# Designing an antibody Fv against a clostridial ASCH domain-containing protein

Target sequence: MKAITLYEPWATLVAMGEKKIETRSWATSYRGPLAIHAAASMPKWVRELCPKFAKILKIKDYNGSWLYYLEHGTGPFGKVVATCDLVACLPIRTKDELNEMAYADMGENWYVIDGNEYHFGDYTPGRYAWILKNIKPLPEPIPAKGMQRIWNWNNERMCKG

Starting Fv (numbered sequentially along each chain): VH: QVQLVQSGAEVKKPGASVKVSCKASGYTFDANAYHWVRQAPGQRLEWMGWINPSFDLEKYSQKFQGRVTITRDTSASTAYMELSSLRSEDTAVYYCAGVVGFLTRDDLEEYWGQGTLVTVSS VL: DIQMTQSPSTLSASVGDRVTITCRASQSIDNFLAWYQQKPGKAPKLLIYDASNLESGVPSRFSGSGSGTEFTLTISSLQPDDFATYYCQQMDDMPLTFGQGTKVEIK

Backbone model:
Amino acid sequence: MKAITLYEPWATLVAMGEKKIETRSWATSYRGPLAIHAAASMPKWVRELCPKFAKILKIKDYNGSWLYYLEHGTGPFGKVVATCDLVACLPIRTKDELNEMAYADMGENWYVIDGNEYHFGDYTPGRYAWILKNIKPLPEPIPAKGMQRIWNWNNERMCKG
Amino acid sequence: QVQLVQSGAEVKKPGASVKVSCKASGYTFDANAYHWVRQAPGQRLEWMGWINPSFDLEKYSQKFQGRVTITRDTSASTAYMELSSLRSEDTAVYYCAGVVGFLTRDDLEEYWGQGTLVTVSS
Amino acid sequence: DIQMTQSPSTLSASVGDRVTITCRASQSIDNFLAWYQQKPGKAPKLLIYDASNLESGVPSRFSGSGSGTEFTLTISSLQPDDFATYYCQQMDDMPLTFGQGTKVEIK
């Protein structure tokens, strides 16, 4: 199965269904099953973003939240946390900072990015929106060594649905 | 190929300010973060600060004592660094570096401007 | 601030030599370290990020290793184009500090 690696908290945001679009500076022709892998570590400047994500998610008890634990080093680091389907790769054309919206090019129509999704990606024009569908969190995250870009995850013991 | 093009060399007197621009050249490119780095003659690279508008982040090295401001004009795909209250020891080449993709490890791309010489002399 | 210390400050080598440059951080930075090459009058060029990941277009004779507080840049067989100054930079915590540099000179 193909996989991509994301820093926390973005990997867990996908697993929770809060983030359904991954943004990348590069396009891919790959479509199909995709594993979401959480990076093995997290820079301190990324940890400092956890309270901002808690505000976006309207978490009332931050100290009891998964984001608090991530900020303090507890999370699914170095593990596959979810599987999904990569169904589209769309060029981002317009970012409206005032209204917190972005627009990706579907050819005849626009793919509109709004709400919380706008805050969970980098929608700078010229980047690509990778549309994820059928997101299934793993009941038990599976340790795996991540690699660059799209990589091959060999899991001989995938749970049968 | 994406290149960052910086404004030309400047000569300033002590106490003045300088504002250096950094604009993407090539296909559509609008970096989401800009680092500014300087290098005095014969010295190491020195990180000055960073902005990332996507996360409302703005951080500066305390070494500059609040004299540096980094801004972005998204409509022009241009970043600016302004350094005020210039001193002779601020004579250096000033580099911008545009960074794309702070969200994921493999999405990080880094592009450097050609550098801008700022000379501070009386 | 995280202090980054490189050694040696200057290194004399011949074409074909194996060159090793060390970078030490004043505290753990996990693997969040970059290596740059800089030639006179030019901007730095990213060689390696996250301690061991080779940037696109960088020759495979360059490699990086290490984690925590100690990191190494290796050039397996030095080429004429590799005579330059090399810098490490920590990418863990701001300010994103650089080492003092290592100048690789022809012997």
């Amino acid at each position: 199965m193909k996989a991509i690696t994301l820093y926390e908290p973005w990997a867990t945001l996908v697993a929770m269904g809060e983030k359904k679009i991954e943004t990348r500076s590069w396009a891919t022709s790959y479509r199909g099953p995709l594993a979401i892998h959480a990076a093995a570590s997290m820079p301190k400047w990324v940890r400092e973003l956890c309270p901002k994500f808690a505000k976006i998610l309207k978490i009332k008890d931050y100290n009891g939240s998964w984001l608090y634990y991530l900020e303090h080093g507890t999370g699914p680091f170095g593990k596959v946390v979810a599987t999904c389907d990569l169904v589209a790769c769309l060029p981002i054309r317009t970012k409206d900072e005032l209204n917190e919206m972005a627009y990706a090019d579907m050819g005849e129509n626009w793919y509109v990015i709004d709400g919380n999704e706008y805050h969970f990606g980098d929608y700078t024009p010229g980047r690509y929106a990778w549309i994820l569908k059928n997101i299934k969190p793993l009941p038990e995250p599976i340790p795996a060594k991540g690699m660059q870009r799209i990589w091959n995850w060999n899991n001989e013991r995938m749970c049968k649905g | 190929q994406v290149q960052l093009v910086q404004s030309g060399a400047e000569v300033k007197k002590p106490g003045a300010s300088v504002k250096v621009s950094c604009k993407a050249s090539g296909y559509t490119f609008d970096a989401n973060a800009y680092h500014w780095v300087r290098q005095a003659p014969g010295q190491r690279l020195e990180w000055m600060g960073w902005i990332n508008p996507s996360f409302d982040l703005e951080k500066y090295s305390q070494k500059f004592q609040g004299r540096v401001t980094i801004t972005r004009d998204t409509s022009a795909s241009t970043a600016y660094m302004e350094l005020s209250s210039l001193r002779s020891e601020d004579t250096a080449v000033y580099y911008c570096a545009g960074v794309v993709g702070f969200l994921t490890r493999d999405d990080l791309e880094e592009y450097w401007g050609q550098g801008t010489l700022v000379t501070v002399s009386s | 601030d995280i202090q980054m210390t490189q050694s040696p400050s200057t290194l004399s080598a011949s074409v074909g030599d194996r060159v090793t440059i060390t970078c030490r951080a004043s505290q753990s930075i996990d693997n969040f370290l970059a290596w740059y090459q800089q030639k006179p009058g030019k901007a730095p060029k990213l060689l390696i990020y996250d301690a061991s990941n080779l940037e696109s277009g960088v020759p495979s004779r360059f490699s990086g290793s290490g984690s925590g507080t100690e990191f190494t840049l290796t050039i397996s067989s030095l080429q004429p184009d590799d005579f330059a100054t090399y810098y490490c930079q920590q990418m863990d915590d701001m300010p994103l500090t650089f080492g003092q540099g290592t100048k690789v000179e022809i012997k």

All structures and binding effects here are computed predictions; none come from measurements.

## CDR-H3 and neighbouring loops

Trial 1 puts aspartate in place of H:Ala31 and isoleucine in place of H:Phe102, a change predicted to hurt binding. (H: and L: mark the binder's heavy and light chains; unprefixed residues are the target's.) The alanine only grazes Thr124, whereas the aspartate rests against Lys95 but sits near the like charge of Glu97. The isoleucine still meets Trp45, without an aromatic ring. Either mutation could be responsible, and the starting design remains the parent.

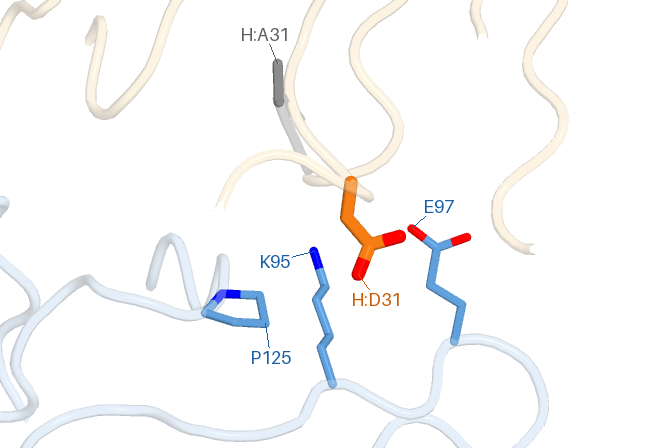
Aspartate in place of H:Ala31 near Lys95 and Glu97, with the old side chain gray, the new one orange and target residues blue. Dashes in these pictures mark polar contacts in a single prediction; a bond that most other predictions lack is treated as absent in the text.

Trial 2 combines asparagine in place of H:Asp106, arginine in place of L:Asp93 and tyrosine in place of L:Met94. The predicted outcome is a large loss of binding. In the parent, these positions respectively hydrogen-bond to the Arg149 backbone, form a salt bridge with Lys44 and lean on Trp45. The variant has no reliable pose, so any cost from removing two negative charges near basic residues is conjecture.

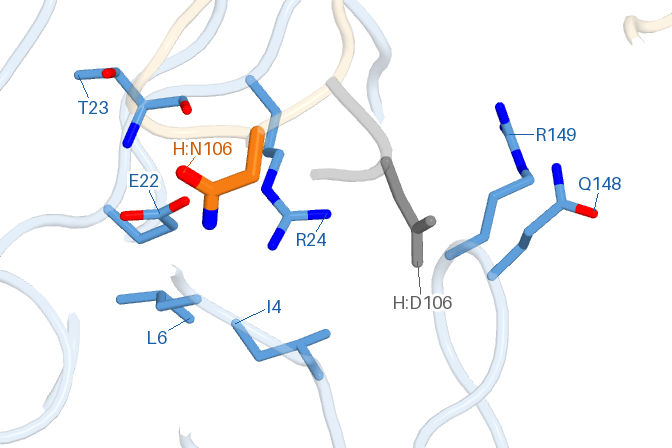
Asparagine in place of H:Asp106, overlaid on the parent's pose near Arg24, Gln148 and Arg149.

With glutamine in place of H:Asp106 and tyrosine in place of L:Asp93, trial 3 is expected to make a far looser partner. Again the complex cannot be modelled confidently. Trials 2 and 3 remove the same two aspartates, suggesting that at least one matters.

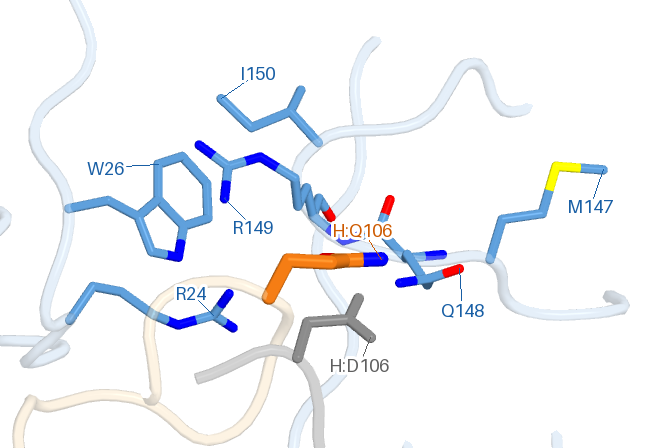
Glutamine in place of H:Asp106, overlaid on the parent's pose near Arg24, Gln148 and Arg149.

Swapped into the parent in trial 4, isoleucine in place of H:Leu103 and lysine in place of H:Arg105 leave predicted binding about the same. Position 103 trades Trp10 and Gly121 for Trp45, while position 105 trades Tyr7 for Thr5 and a backbone hydrogen bond to Arg24. These exchanges may roughly cancel, and neither mutation is kept.

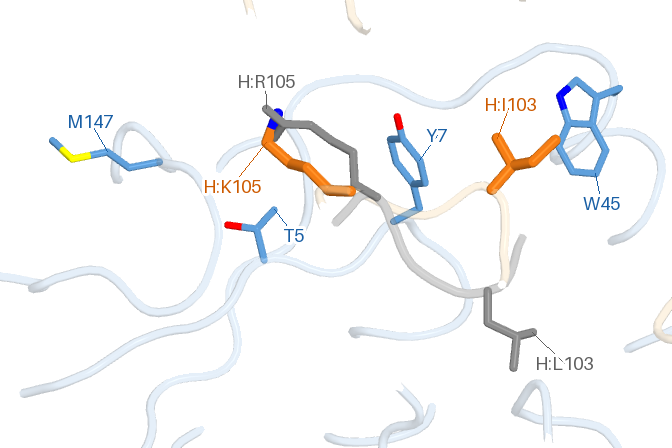
Isoleucine in place of H:Leu103 and lysine in place of H:Arg105, with Thr5, Tyr7 and Trp45.

## The surface from Ser41 to Trp45

Trial 5, with tyrosine in place of H:Trp50 and valine in place of L:Phe32, is a much weaker predicted hit than the parent. The original tryptophan lies against Trp45, and the phenylalanine covers Tyr7, Ser41, Met42 and Pro43. Smaller side chains plausibly leave these surfaces underfilled, though no dependable pose emerges to show it.

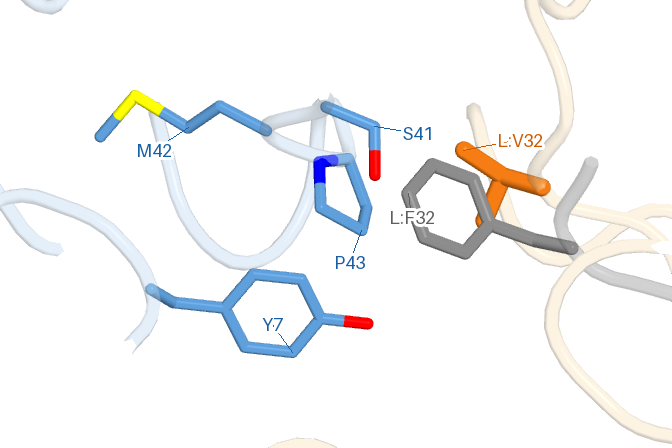
Valine in place of L:Phe32, with Tyr7, Ser41, Met42 and Pro43.

In trial 6, arginine in place of L:Phe32 and phenylalanine in place of L:Asp92 are predicted to hurt binding badly. The first replaces a ring on a largely nonpolar patch with a charge. The second removes a side chain that hydrogen-bonds to the Lys44 backbone. The pose is too uncertain to assign new contacts.

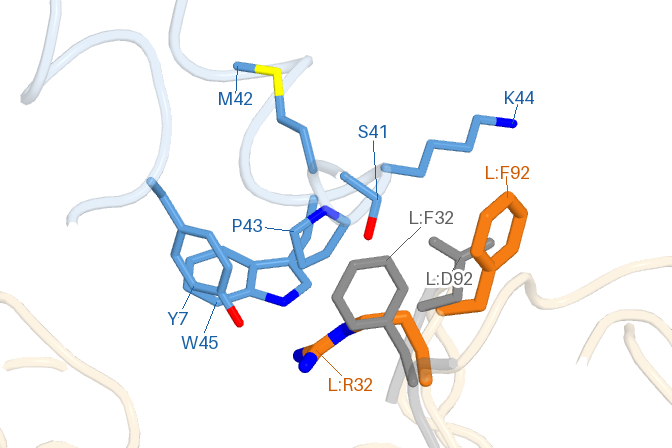
Arginine in place of L:Phe32 and phenylalanine in place of L:Asp92, overlaid on the parent's pose near Tyr7 and Ser41 to Trp45.

## The heavy-chain contact patches

Trial 7 introduces serine in place of H:Thr104 and proline in place of H:Arg105, and the predicted outcome is a gain in binding. The serine makes only glancing contact, giving up threonine's packing and its hydrogen bond to Arg24. The proline lies across Thr5, Leu6 and Tyr7, where arginine packs only against Tyr7. Its compact ring may both fit this surface and stiffen the loop, although it is not tested alone. This variant becomes the parent.

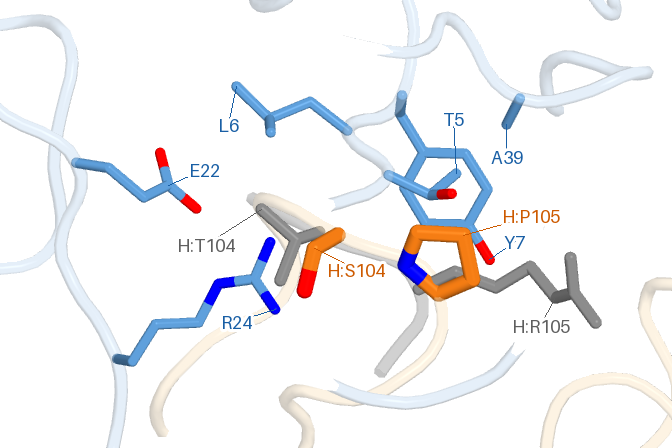
Serine in place of H:Thr104 and proline in place of H:Arg105, with Thr5, Leu6, Tyr7, Glu22 and Arg24.

If leucine in place of H:Ser54 and phenylalanine in place of H:Leu57 are engineered in, as in trial 8, the target should find the binder a tighter partner, by prediction. The serine has no lasting contact, but leucine reaches Tyr118. Position 57 keeps Leu49 and lets go of Trp45. Elsewhere, H:Ser104 gains a hydrogen bond to Glu22 and L:Asp93 loses its salt bridge to Lys44. Added hydrophobic coverage may explain the gain, and both mutations carry forward.

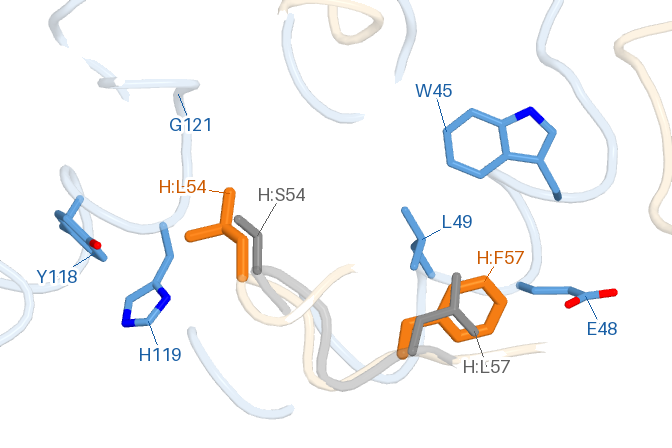
Leucine in place of H:Ser54 and phenylalanine in place of H:Leu57, with Trp45, Leu49 and Tyr118.

Swapped into this parent in trial 9, serine in place of H:Val100 and methionine in place of H:Leu103 barely alter predicted binding. Serine gives up valine's packing on Thr124 and Arg127. Methionine keeps Trp10, Gly121 and Asp122 and adds a main-chain hydrogen bond with Tyr7. A loss may be offsetting a gain, and the parent stands.

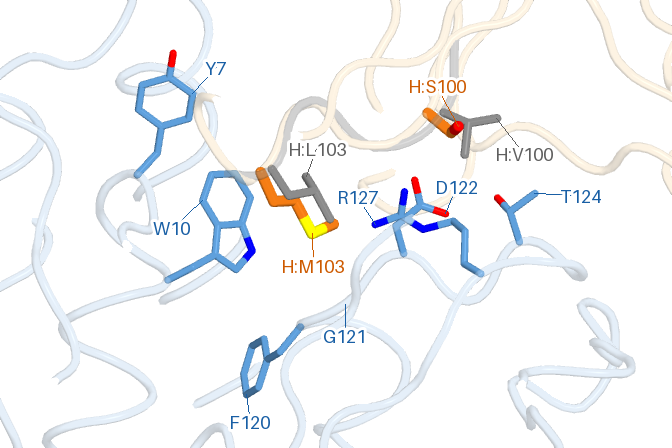
Serine in place of H:Val100 and methionine in place of H:Leu103, with Tyr7, Trp10, Thr124 and Arg127.

## Charged contacts and nearby packing

Trial 10 carries glutamate in place of H:Asp56, glutamine in place of H:Asp107 and isoleucine in place of L:Met91, and is a far weaker predicted hit. Positions 56 and 91 keep their backbone hydrogen bonds to Lys52 and Trp45. Position 107 loses its bonds to Ser25, gains one to the Thr23 backbone, and exchanges its salt bridge with Arg127 for a hydrogen bond. The missing charge is the likeliest cause.

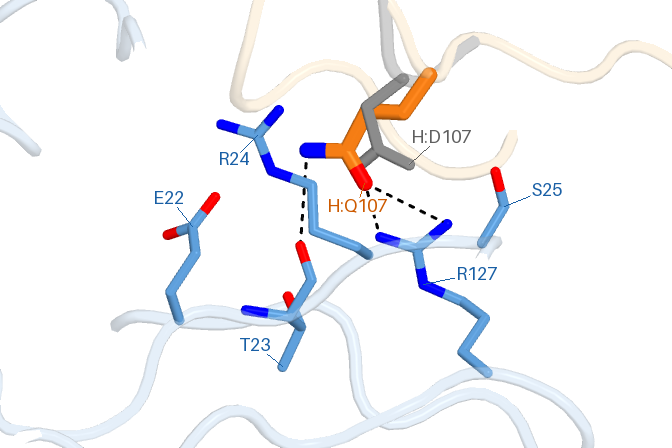
Glutamine in place of H:Asp107, with Thr23, Arg24, Ser25 and Arg127.

In trial 11, glutamate in place of H:Val100 and isoleucine in place of H:Asp106 are predicted to hurt binding severely. Glutamate touches Arg127 without forming a salt bridge and loses Thr124. Isoleucine shifts to Thr5 and Tyr7, abandoning the aspartate's salt bridge with Arg24 and its contacts with Gln148 and Arg149. Nonpolar packing seems a poor substitute for that network.

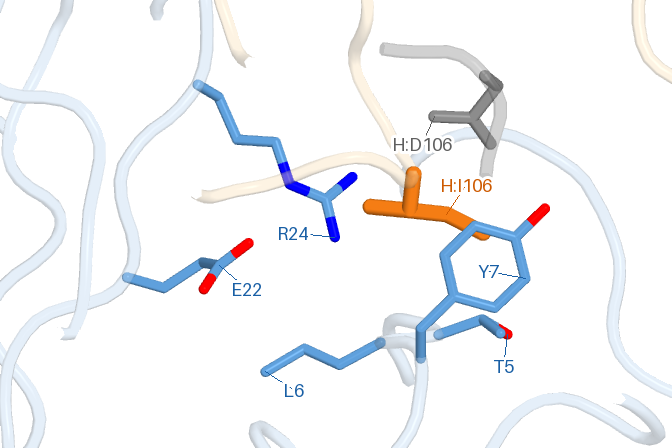
Isoleucine in place of H:Asp106, with Thr5, Tyr7 and Arg24.

For trial 12, methionine in place of H:Phe55 and histidine in place of H:Val100, the computed outcome is a loss of binding. Methionine retains Phe53 but not Leu49. Histidine hydrogen-bonds to Asp122 and Thr124 but leaves Arg127. The new polar bonds apparently do not repay the lost packing.

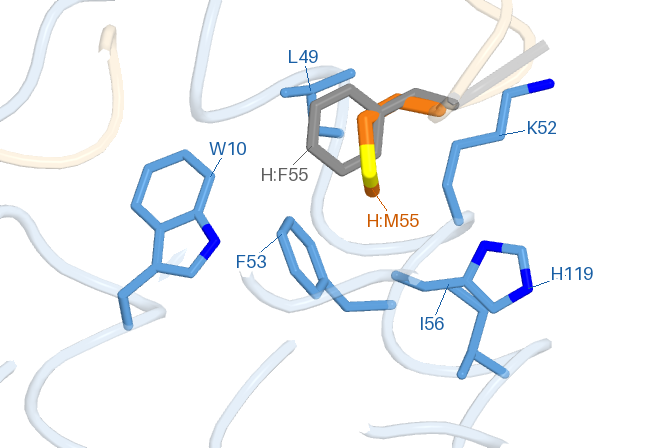
Methionine in place of H:Phe55, with Leu49, Lys52 and Phe53.

Given phenylalanine in place of H:Leu103 and tyrosine in place of L:Phe32, the trial 13 binder is expected to be a much looser partner. Both residues keep their packing partners, and tyrosine adds hydrogen bonds to Ser41 and Met42, while L:Asp30 and L:Asn31 lose Ser41. Crowding is possible, but the contacts do not explain so large a drop.

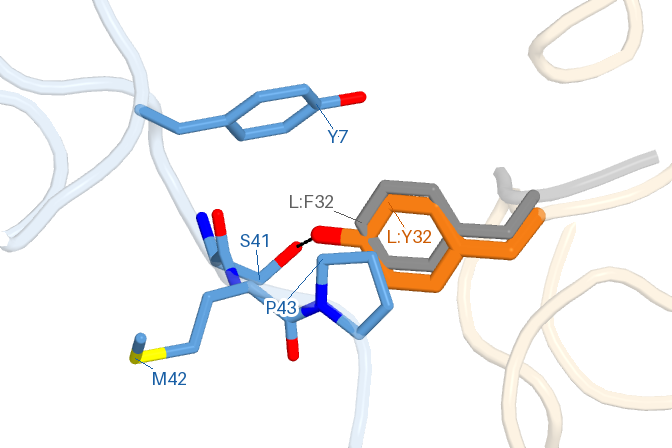
Tyrosine in place of L:Phe32, with Tyr7, Ser41, Met42 and Pro43.

Swapped into the parent in trial 14, tryptophan in place of H:Asp56 and leucine in place of H:Pro105 impair predicted binding. Tryptophan keeps the backbone bond to Lys52 and adds packing on Ile56 and His119. Leucine holds Thr5 and Tyr7 but loses Leu6. The result is consistent with proline's shape mattering, though removing an acid near Lys52 could also contribute.

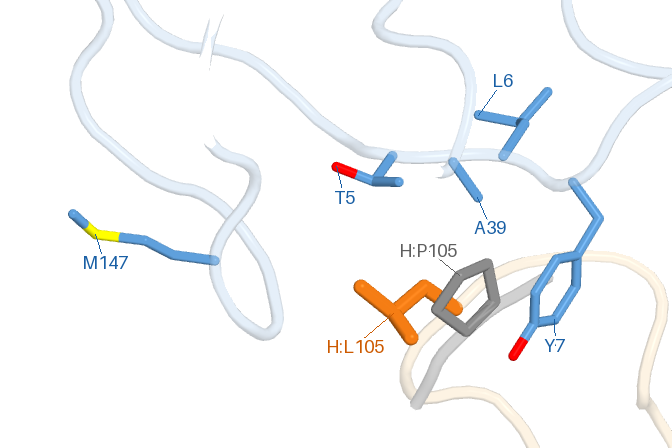
Leucine in place of H:Pro105, with Thr5, Leu6 and Tyr7.

Trial 15, with glutamine in place of H:Asp107 and histidine in place of L:Asp92, is a far weaker predicted hit. Glutamine again forfeits the Arg127 salt bridge. Histidine keeps the bonds to the Lys44 and Trp45 backbone and touches Pro43, but the Lys44 salt bridge passes to L:Asp93. Both trials with H:Gln107 fare very poorly, which points to that position without isolating it.

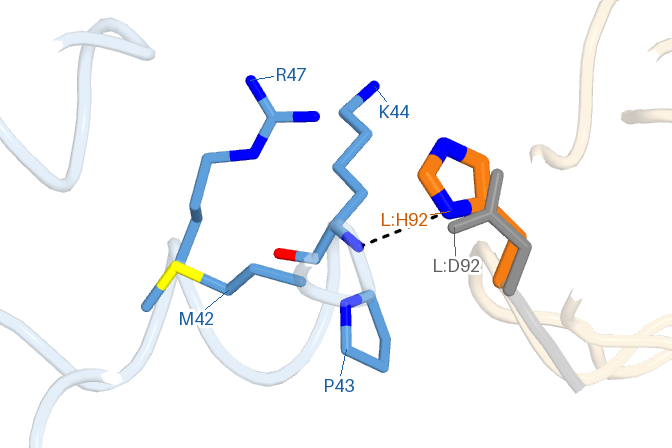
Histidine in place of L:Asp92, with Pro43 and Lys44.

## Around Trp10, Trp45 and Leu49

Trial 16 brings leucine in place of H:Asn52, methionine in place of H:Leu103 and leucine in place of L:Met94, a change predicted to help binding. The asparagine has no consistent contact, whereas H:Leu52 packs against Trp45 and Leu49. Methionine again bonds to Tyr7 through the main chain, and L:Leu94 stays on Trp45. Filling the hydrophobic site at position 52 is a plausible explanation, but the credit cannot be divided. All three mutations enter the parent.

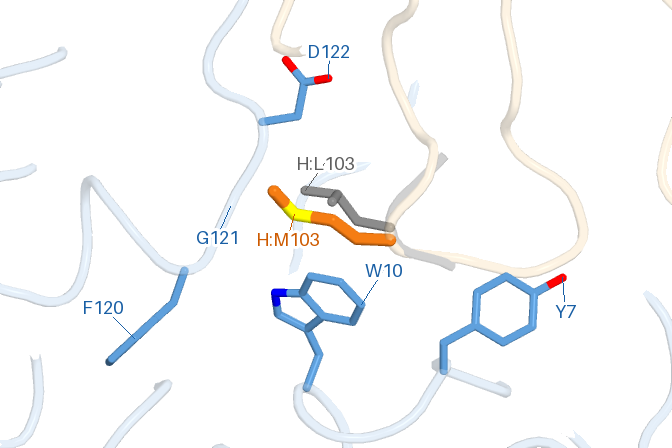
Methionine in place of H:Leu103, with Tyr7, Trp10 and Gly121.

Trial 17 tests serine in place of H:Asn32, tyrosine in place of H:Phe55 and alanine in place of H:Ser104. The predicted outcome is no real change in binding. H:Ser32 keeps the hydrogen bond to Asp122 with less packing. Tyrosine adds hydrogen bonds to Trp10 and the His119 backbone, while alanine loses those to Glu22 and Arg24. The effects may balance, and the parent is retained.

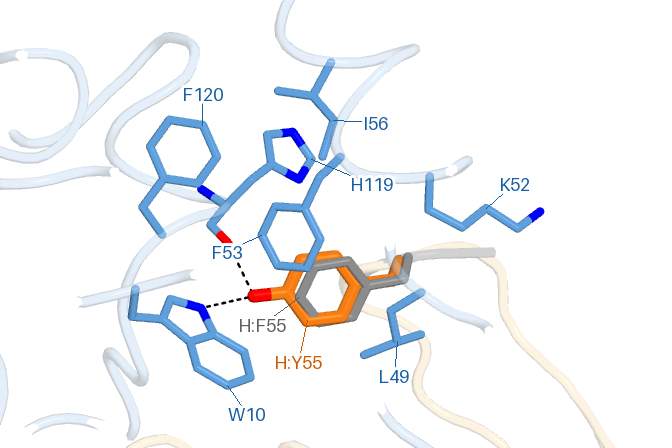
Tyrosine in place of H:Phe55, with Trp10, Leu49, Phe53, Ile56 and His119.

## What this target wants

The best design comes from trial 16 and carries H:Leu52, H:Leu54, H:Phe57, H:Met103, H:Ser104, H:Pro105 and L:Leu94. It has a confidently modelled interface and far better predicted binding than the start.

Final Fv: VH: QVQLVQSGAEVKKPGASVKVSCKASGYTFDANAYHWVRQAPGQRLEWMGWILPLFDFEKYSQKFQGRVTITRDTSASTAYMELSSLRSEDTAVYYCAGVVGFMSPDDLEEYWGQGTLVTVSS VL: DIQMTQSPSTLSASVGDRVTITCRASQSIDNFLAWYQQKPGKAPKLLIYDASNLESGVPSRFSGSGSGTEFTLTISSLQPDDFATYYCQQMDDLPLTFGQGTKVEIK

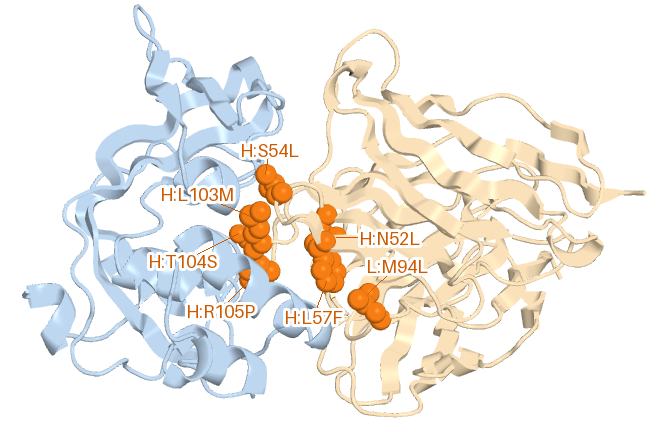
The final complex, with the target pale blue, the binder pale orange and side chains that differ from the start as orange spheres.

The predictions favor broad hydrophobic coverage of Trp10, Trp45, Leu49, Phe53 and Tyr118. Leucines at H:52, H:54 and L:94 supply it, alongside aromatic rings at H:50, H:55, H:57 and H:102 and a methionine or similar aliphatic residue at H:103. They also favor proline at H:105 against Thr5 to Tyr7, a small residue at H:104, and phenylalanine at L:32 over Tyr7 and Ser41 to Pro43.

The basic surfaces appear to want aspartates: H:106 near Arg24 and Arg149, H:107 at Ser25 and Arg127, and L:92 and L:93 beside Lys44. The predictions argue against replacing these acids or L:Phe32, enlarging H:Val100, or placing another acid near Glu97. Every trial changes several residues at once, so these preferences for single positions remain inferences.